A nanobody against a yeast CHY-type domain protein, mutation by mutation

The target is a CHY-type domain-containing protein from Saccharomycetales.

Target sequence, numbered sequentially: MPLVLGPVVDNETRCVHYHSSLDVIAIKFKCCGRFYPCYKCHEECETHPVEKWPKAELATAQIILCGCCKSLLTFLEYSGHGDRCMSCGANFNPGCSNHYDIYFDVEKKKERITDEI

Starting nanobody, numbered the same way: QVQLVESGGGLVQAGGSLKVSCAASGRTSYISRTAWFRQAPGKEREFVSGISRDGSTDYADSVKGRFTISRDNTKNTVSLQMDSLKPEDTAVYYCAAVMALYVIEIKEENYLYWGQGTQVTVSS

In silico complex, binder last:
Amino acid sequence: MPLVLGPVVDNETRCVHYHSSLDVIAIKFKCCGRFYPCYKCHEECETHPVEKWPKAELATAQIILCGCCKSLLTFLEYSGHGDRCMSCGANFNPGCSNHYDIYFDVEKKKERITDEI
Amino acid sequence: QVQLVESGGGLVQAGGSLKVSCAASGRTSYISRTAWFRQAPGKEREFVSGISRDGSTDYADSVKGRFTISRDNTKNTVSLQMDSLKPEDTAVYYCAAVMALYVIEIKEENYLYWGQGTQVTVSS
């Protein structure tokens, strides 16, 4: 299990900023290689800015920690499995997708009227 | 944010005793471990002693039996009692703290907050 830094509040990587029952991940930050529960934890504890993971690495870099089972996931494994851990089945917070563009070089979700009908 | 301030350094004769203290302020309730490191002139900084939230303590082999780390949670202070001091203990002593999930081993590079250091000089 990698070391998770920041103001964590339990053994499933919840932190002072995000601590609902579904807030059970930590993220490896490209800029420093350290795991934090969220970008606010990184901002509070580090003096350098967040560097996004490049698109080419999202399928291969093991950058998501499931706080429930301690498995490491790639971004594609994390985001592509129905908001559940593929290893243990724990539910993830689907709202984390609103912040993907902070951590990862991905297209920000757009409001699409024609696609949603 | 956590700020750490060391105090209690000074000059002492070999065989003597000295107590250094580390006062923490800010978001101190999330500190999972506080440790002392030291750096002698021309040498790499080295671990001396640490204390974890659960009260467990660790010591470098070079100081075991001579140094005692303790914590006062009401004062947010971690202290290092240094007995039977040797000239080899001469160094700048640094307090460091980390907020992390509990782990048995935390490396120097994982410590997030550092004090300015306090000089301890042991004369022969």

Nothing here was tested at the bench: the structures, their contacts and every effect on binding come from computation.

1. The first mutant carries L101M, in CDR3. In the starting design, L101 pairs with the target's V4 through a backbone-to-backbone hydrogen bond and packs its side chain against V4, V8 and N11, all in the target's N-terminal loop region. The predicted effect is strongly positive, so L101M is carried forward. M101 keeps all of these contacts and adds T13. A likely reason is that methionine, long and flexible, fills this largely greasy surface more fully than leucine.

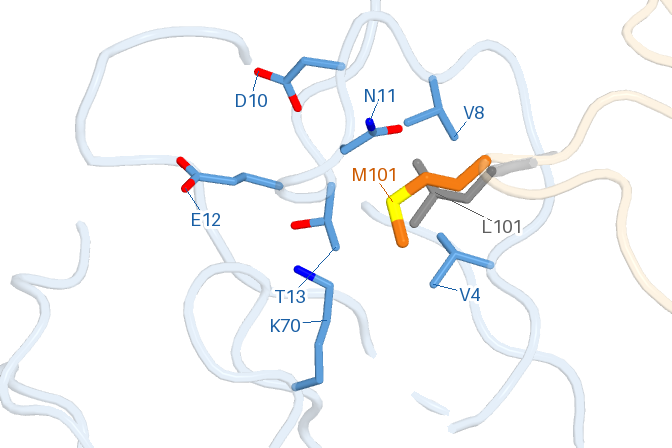
Close-up of L101M, with the old side chain in gray, the new one in orange and target residues including V4, V8, N11 and T13 in blue. Here and below, any dashes link polar atoms that lie close in one sampled model; the text counts only contacts that most of the models share.

2. Next comes R27N/M101Y/L112I. R27, in CDR1, packs against the target's E44 and forms a salt bridge with it; M101 holds the contacts just described; L112, in CDR3, rests on C45 in the same helix as E44. The predicted effect is strongly negative, and the incumbent stays. N27 touches nothing steadily, Y101 loses the backbone bond to V4, and I112 still reaches C45 and adds R34. Losing a charge pair opposite E44 probably hurts, but the three mutations cannot be separated.

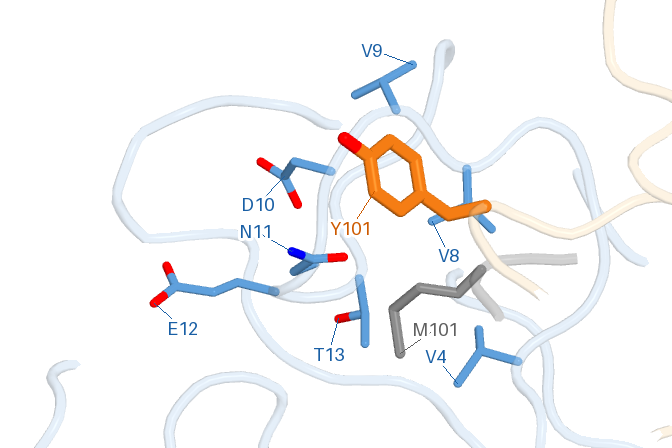
Close-up of M101Y, with target residues including V4, V8, V9, N11 and T13.

3. Y30M/M99Y/Y113M changes one CDR1 and two CDR3 residues. Y30 packs against the target's P7 and V16, M99 shares a backbone-to-backbone hydrogen bond with G6 and packs on G6 and P7, and Y113 only grazes E44 and C45. For this mutant the predicted effect is negative, and strongly so; nothing is kept. M30 adds V9, and Y99 adds C45 and a hydrogen bond to E44, while M113 makes no steady contact. These extra contacts do not explain the loss, and the culprit stays open.

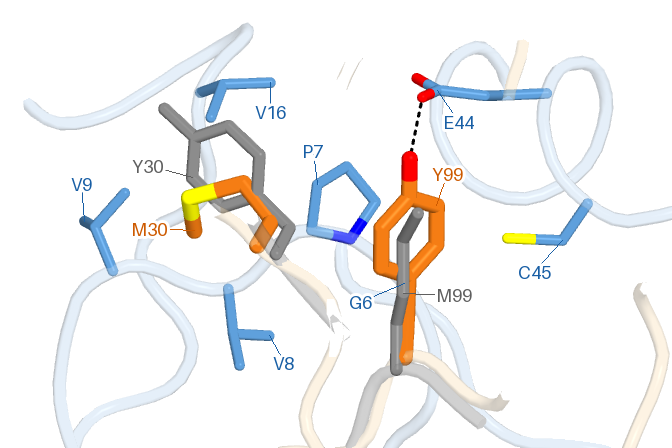
Close-up of M99Y and Y30M, with target residues including G6, P7, V9, V16, E44 and C45.

4. M99Y is now made alone, replacing the methionine that bonds to G6 and packs on G6 and P7. The predicted effect is again strongly negative, which leaves the incumbent in place. Y99 still lies against G6 and P7 and now meets C45, but the backbone bond to G6 is gone. The bulky, rigid ring may crowd this spot, at least with the neighbors it has in this design.

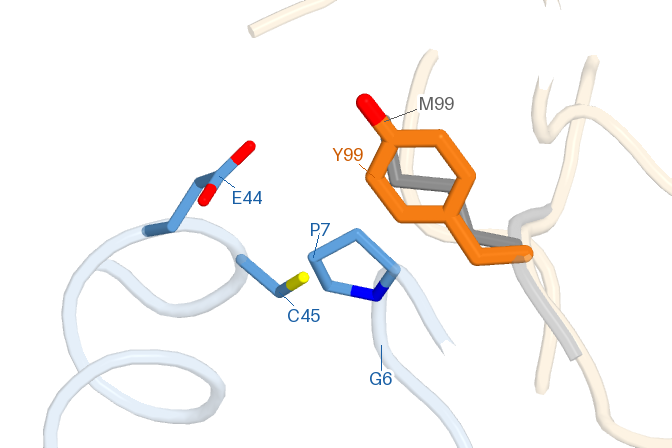
Close-up of M99Y, with target residues G6, P7, E44 and C45.

5. L112F enlarges the CDR3 side chain that sits on the target's C45. Its predicted effect is strongly negative, and the mutation is dropped. F112 does reach more of the target, namely L5, R34 and Y36 as well as C45, and binder residues A100 and Y102 pick up L5 and K70. R27, however, no longer packs on E44. More contact is evidently not enough here; an aromatic ring may simply be too large for the site.

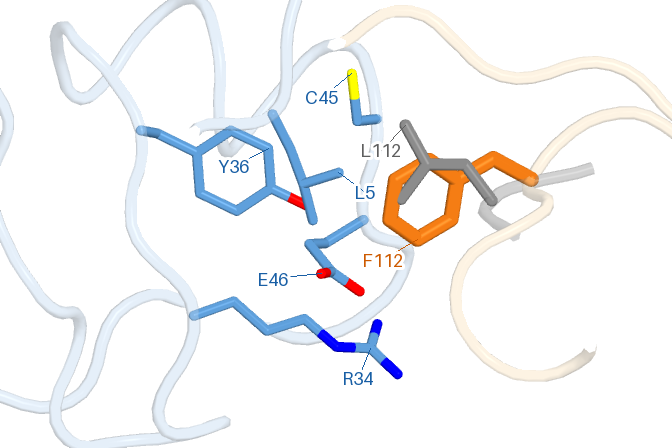
Close-up of L112F, with target residues including L5, R34, Y36 and C45.

6. M101L/V103F/N110D falls entirely within CDR3. M101 packs on V4, V8, N11 and T13 and bonds to V4 through its backbone, V103 has no steady contact, and N110 packs on L3. The predicted effect is strongly negative, so the incumbent is unchanged. L101 keeps every one of those contacts and adds M1, F103 still touches nothing, D110 stays on L3, and A100 gains L5. The contacts therefore give no reason for the drop.

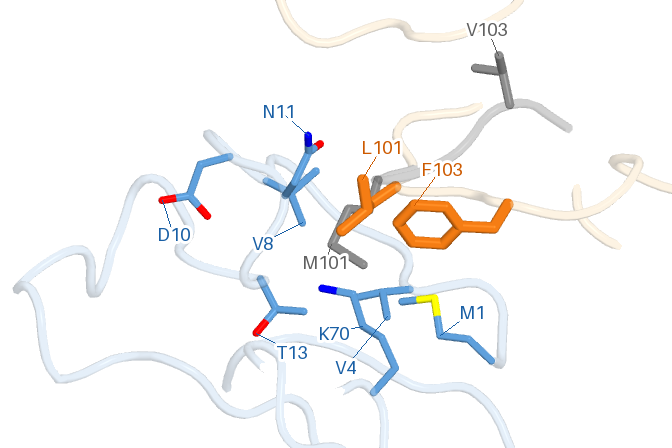
Close-up of M101L and V103F, with target residues including M1, V4, V8, N11 and T13.

7. Y30G strips the side chain from the CDR1 residue that packs on the target's P7 and V16. The predicted effect is negative, by a wide margin, and Y30 is retained. G30 has no steady contact with the target. With no side chain, glycine leaves the surface around P7 and V16 uncovered, which is the likely cause.

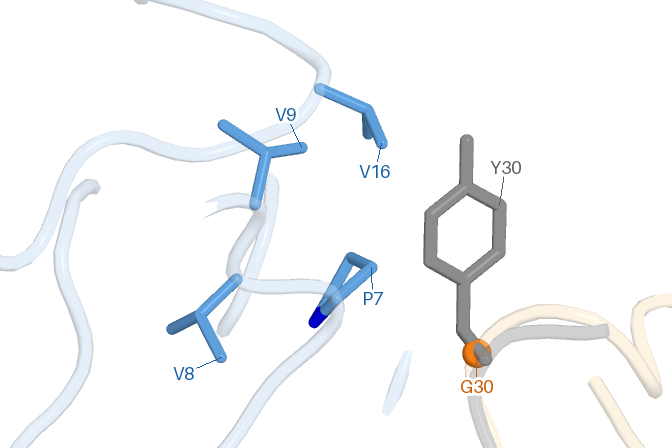
Close-up of Y30G, with target residues P7, V8, V9 and V16.

8. E109Y swaps a charged CDR3 side chain for an aromatic one. E109 meets the target through its backbone, which hydrogen-bonds to R34. The predicted effect is close to nil, and the mutation is not carried forward. Y109 makes the same backbone bond, which suggests that the side chain matters little at this position.

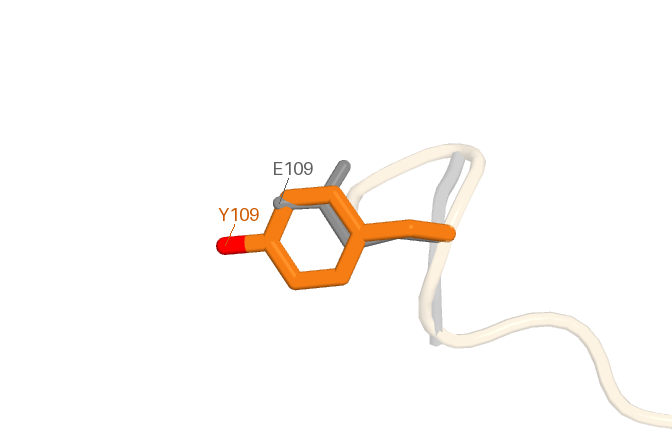
Close-up of E109Y, where no target residue is close enough to be drawn.

9. Y30F removes only the hydroxyl from the tyrosine that packs on P7 and V16. The predicted effect is neutral, and the incumbent keeps Y30. F30 holds both contacts and adds V9. The hydroxyl therefore seems dispensable, in keeping with a tyrosine that touches the target mainly by packing.

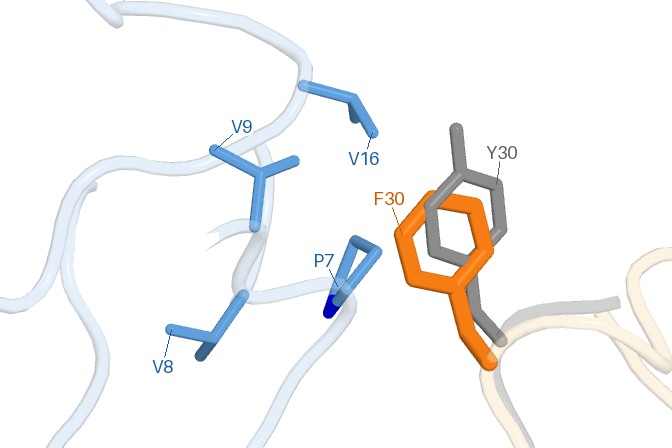
Close-up of Y30F, with target residues P7, V8, V9 and V16.

10. M101S puts a short, polar side chain where methionine packs on V4, V8, N11 and T13. The predicted effect is strongly negative; M101 stays. S101 preserves the backbone pairing with V4 and even adds a side-chain hydrogen bond to V4's backbone, but it packs on V4 alone. The extra bond probably cannot make up for the lost nonpolar surface.

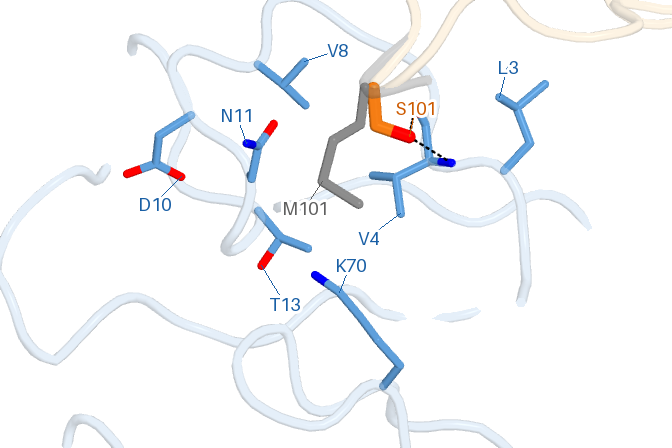
Close-up of M101S, with target residues including V4, V8, N11 and T13.

11. Y102D/Y113H alters two CDR3 tyrosines. Y102 packs on the target's M1, and Y113 just brushes E44 and C45. The predicted effect is positive, and both mutations join the incumbent. D102 gives up M1 and only skims L3, whereas H113 now packs on C45. Nearby, R27 gains P7, and L112 trades C45 for R34. The firmer contact of H113 may help, though neither mutation was tried alone.

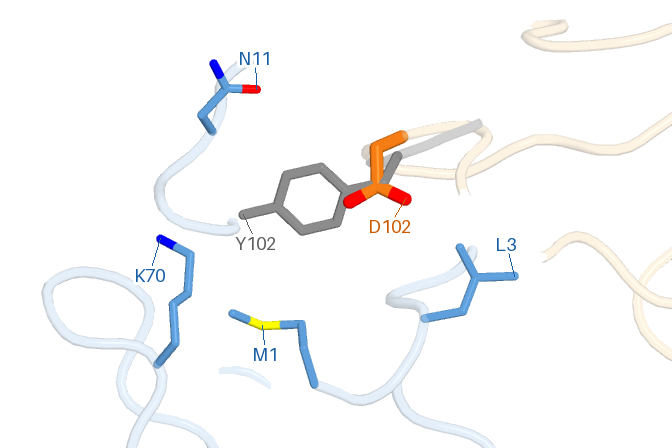
Close-up of Y102D, with target residues M1, L3, N11 and K70.

12. M101L/H113Y returns two CDR3 positions to their starting residues. M101 packs on V4, V8, N11 and T13, and H113 on C45. Here the predicted effect is strongly negative, so both M101 and H113 remain. L101 keeps its backbone bond to V4 but packs on M1, V8 and N11 instead, while Y113 falls back to grazing E44 and C45. R27 also loses P7, and L112 swaps R34 for C45. Weaker packing at both positions is a plausible reason, with the shares unknown.

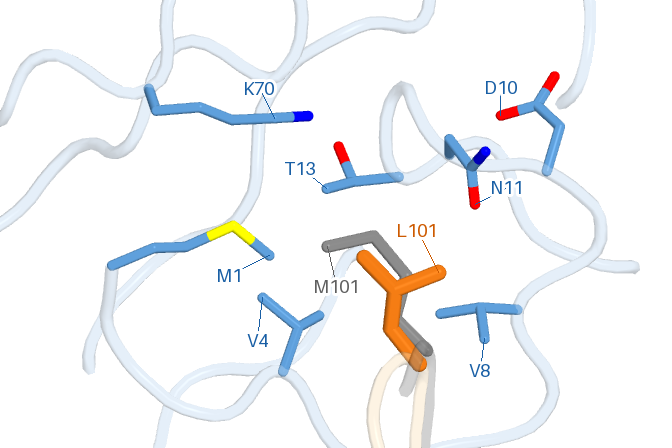
Close-up of M101L, with target residues including M1, V4, V8, N11 and T13.

13. Y30E/I104T/N110D makes three positions more polar. Y30 packs on P7 and V16, I104 barely meets L3, and N110 packs on L3. The predicted effect is positive, and all three mutations are carried forward. E30 and D110 keep their predecessors' contacts, T104 has none that is steady, and L112 moves from R34 back to C45. The contacts do not show why this is better, nor which mutation is responsible.

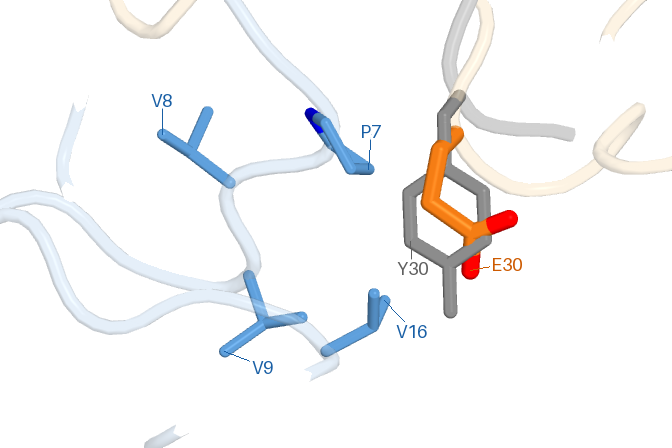
Close-up of Y30E, with target residues P7, V8, V9 and V16.

14. E30Y/M99F/L112G combines one CDR1 reversal with two CDR3 changes. E30 packs on P7 and V16, M99 bonds to G6 through its backbone and packs on G6 and P7, and L112 lies on C45. The predicted effect is strongly negative, and the incumbent holds. Y30 adds V9, F99 matches M99's contacts, and G112 scarcely meets C45. D110 gains a salt bridge with R34 but leaves L3, and A100 loses L5. The missing side chain at 112 may contribute, but it is not isolated.

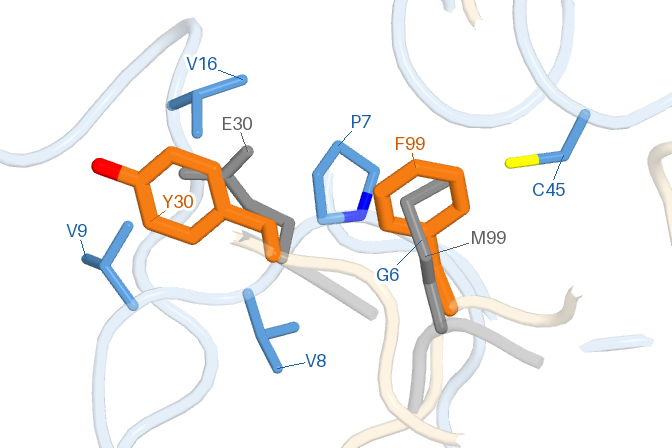
Close-up of M99F and E30Y, with target residues including G6, P7, V9, V16 and C45.

15. S29K/M99Y/L112S spans CDR1 and CDR3. S29 has no steady contact, M99 bonds to and packs on G6 while also packing on P7, and L112 packs on C45. The predicted effect is positive, and the three mutations enter the incumbent. K29 remains without contact, and Y99 and S112 keep the contacts of the residues they replace. A100 loses L5, but D110 gains a salt bridge with R34, and H113's side chain hydrogen-bonds to the backbone of E44. These polar links probably help. Y99, unfavorable earlier beside L112, is tolerated here, perhaps because serine is smaller.

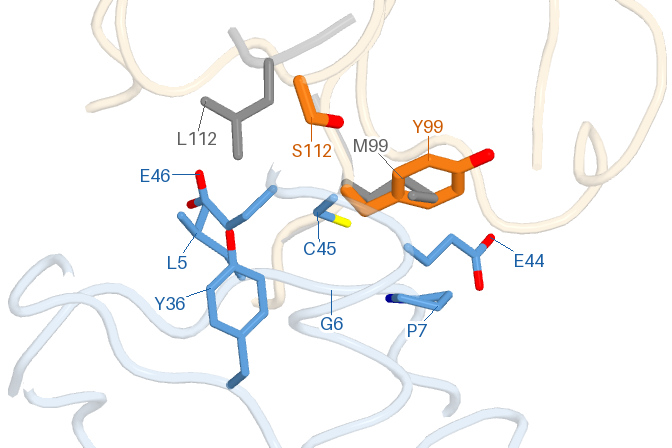
Close-up of M99Y and L112S, with target residues including G6, P7, E44 and C45.

16. E30M tests a nonpolar side chain in place of the glutamate that packs on P7 and V16. The predicted effect is negative, and E30 stays. M30 keeps both contacts and adds V9, so the contacts do not account for the result. Glutamate is preferred here even though its neighbors are nonpolar and no charged partner is seen.

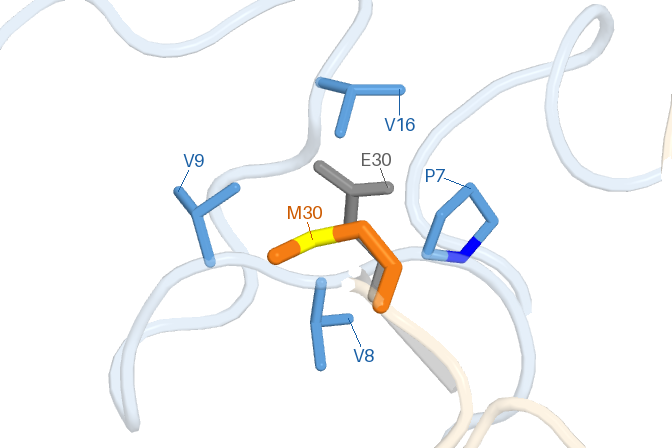
Close-up of E30M, with target residues P7, V8, V9 and V16.

17. A100G/E109D makes two small trims in CDR3. A100 lightly touches the stretch from L3 to G6 and also V8, and E109 bonds to R34 through its backbone. The predicted effect is negative, and neither mutation is kept. G100 forms a backbone-to-backbone hydrogen bond with G6, D109 retains the bond to R34, and D102 gains M1, but Q1 loses E44. Glycine's added flexibility may cost something, although the two mutations are not separated.

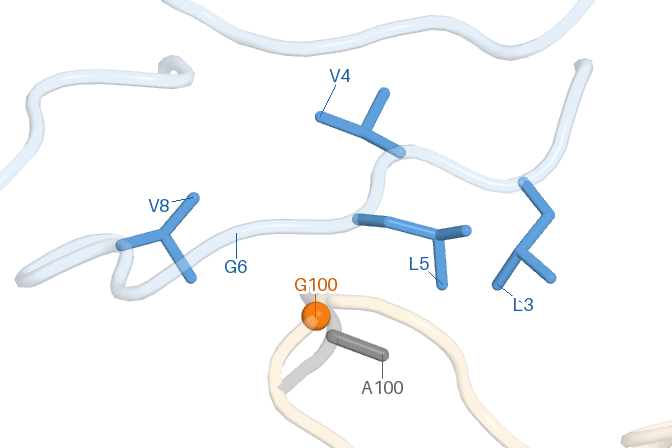
Close-up of A100G, with target residues L3, V4, L5, G6 and V8.

18. M101L/I106V/S112L changes three CDR3 residues. M101 packs on M1, V4, V8, N11 and T13 and bonds to V4 through its backbone, I106 packs on L3, and S112 on C45. The predicted effect is negative, and the incumbent is kept. L101 loses only T13, V106 and L112 hold their contacts, and H113 loses its hydrogen bond to the backbone of E44. That lost polar link may matter, but the cause cannot be assigned to one mutation.

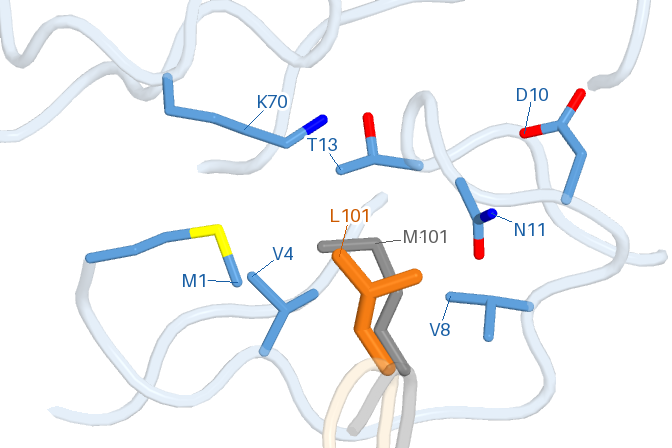
Close-up of M101L, with target residues including M1, V4, V8, N11 and T13.

The best design overall is the mutant from paragraph 15, which carries S29K, Y30E, M99Y, L101M, Y102D, I104T, N110D, L112S and Y113H relative to the start. Its predicted binding is far better than that of the starting design.

Final nanobody sequence: QVQLVESGGGLVQAGGSLKVSCAASGRTKEISRTAWFRQAPGKEREFVSGISRDGSTDYADSVKGRFTISRDNTKNTVSLQMDSLKPEDTAVYYCAAVYAMDVTEIKEEDYSHWGQGTQVTVSS

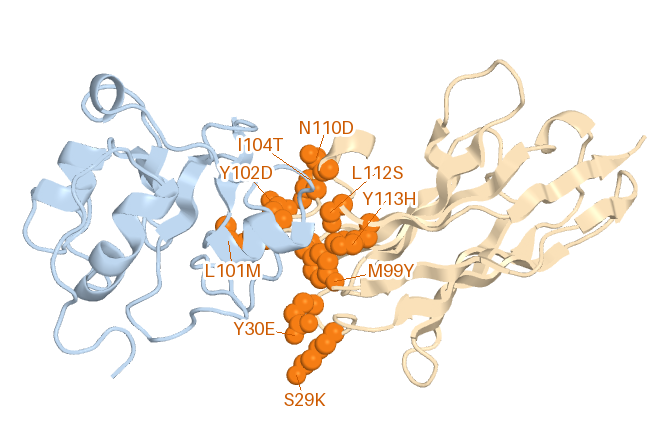
The whole final complex, with the target in pale blue, the binder in pale orange and the side chains that differ from the start as orange spheres.

What this target wants, as far as the predictions show, is a CDR3 that runs along its N-terminal loop region and is anchored at R34 and the E44–C45 helix. Position 101 is the clearest case. It favors methionine, long and flexible, against V4, V8, N11 and T13; serine alone fails, leucine is worse in every comparison, and tyrosine fails in company.

At position 30, a side chain over P7 and V16 is needed, since glycine fails badly. Tyrosine and phenylalanine are equivalent, and glutamate beats methionine in the later design, for reasons the contacts leave open.

Around the helix, the predictions favor a small serine at 112 and a histidine at 113 that can bond to E44's backbone, though both arrived with other mutations. Phenylalanine at 112 is best avoided. Tyrosine at 99 depends on its surroundings: it is poor beside L112 and accepted in the mutant that also brings S112.

Charge should complement the target: R27 faces E44, and D110 can pair with R34. At 109 the backbone does the work, so the side chain is fairly free. Above all, added contacts are a poor guide by themselves, because several mutants gain them and are still predicted to bind less well.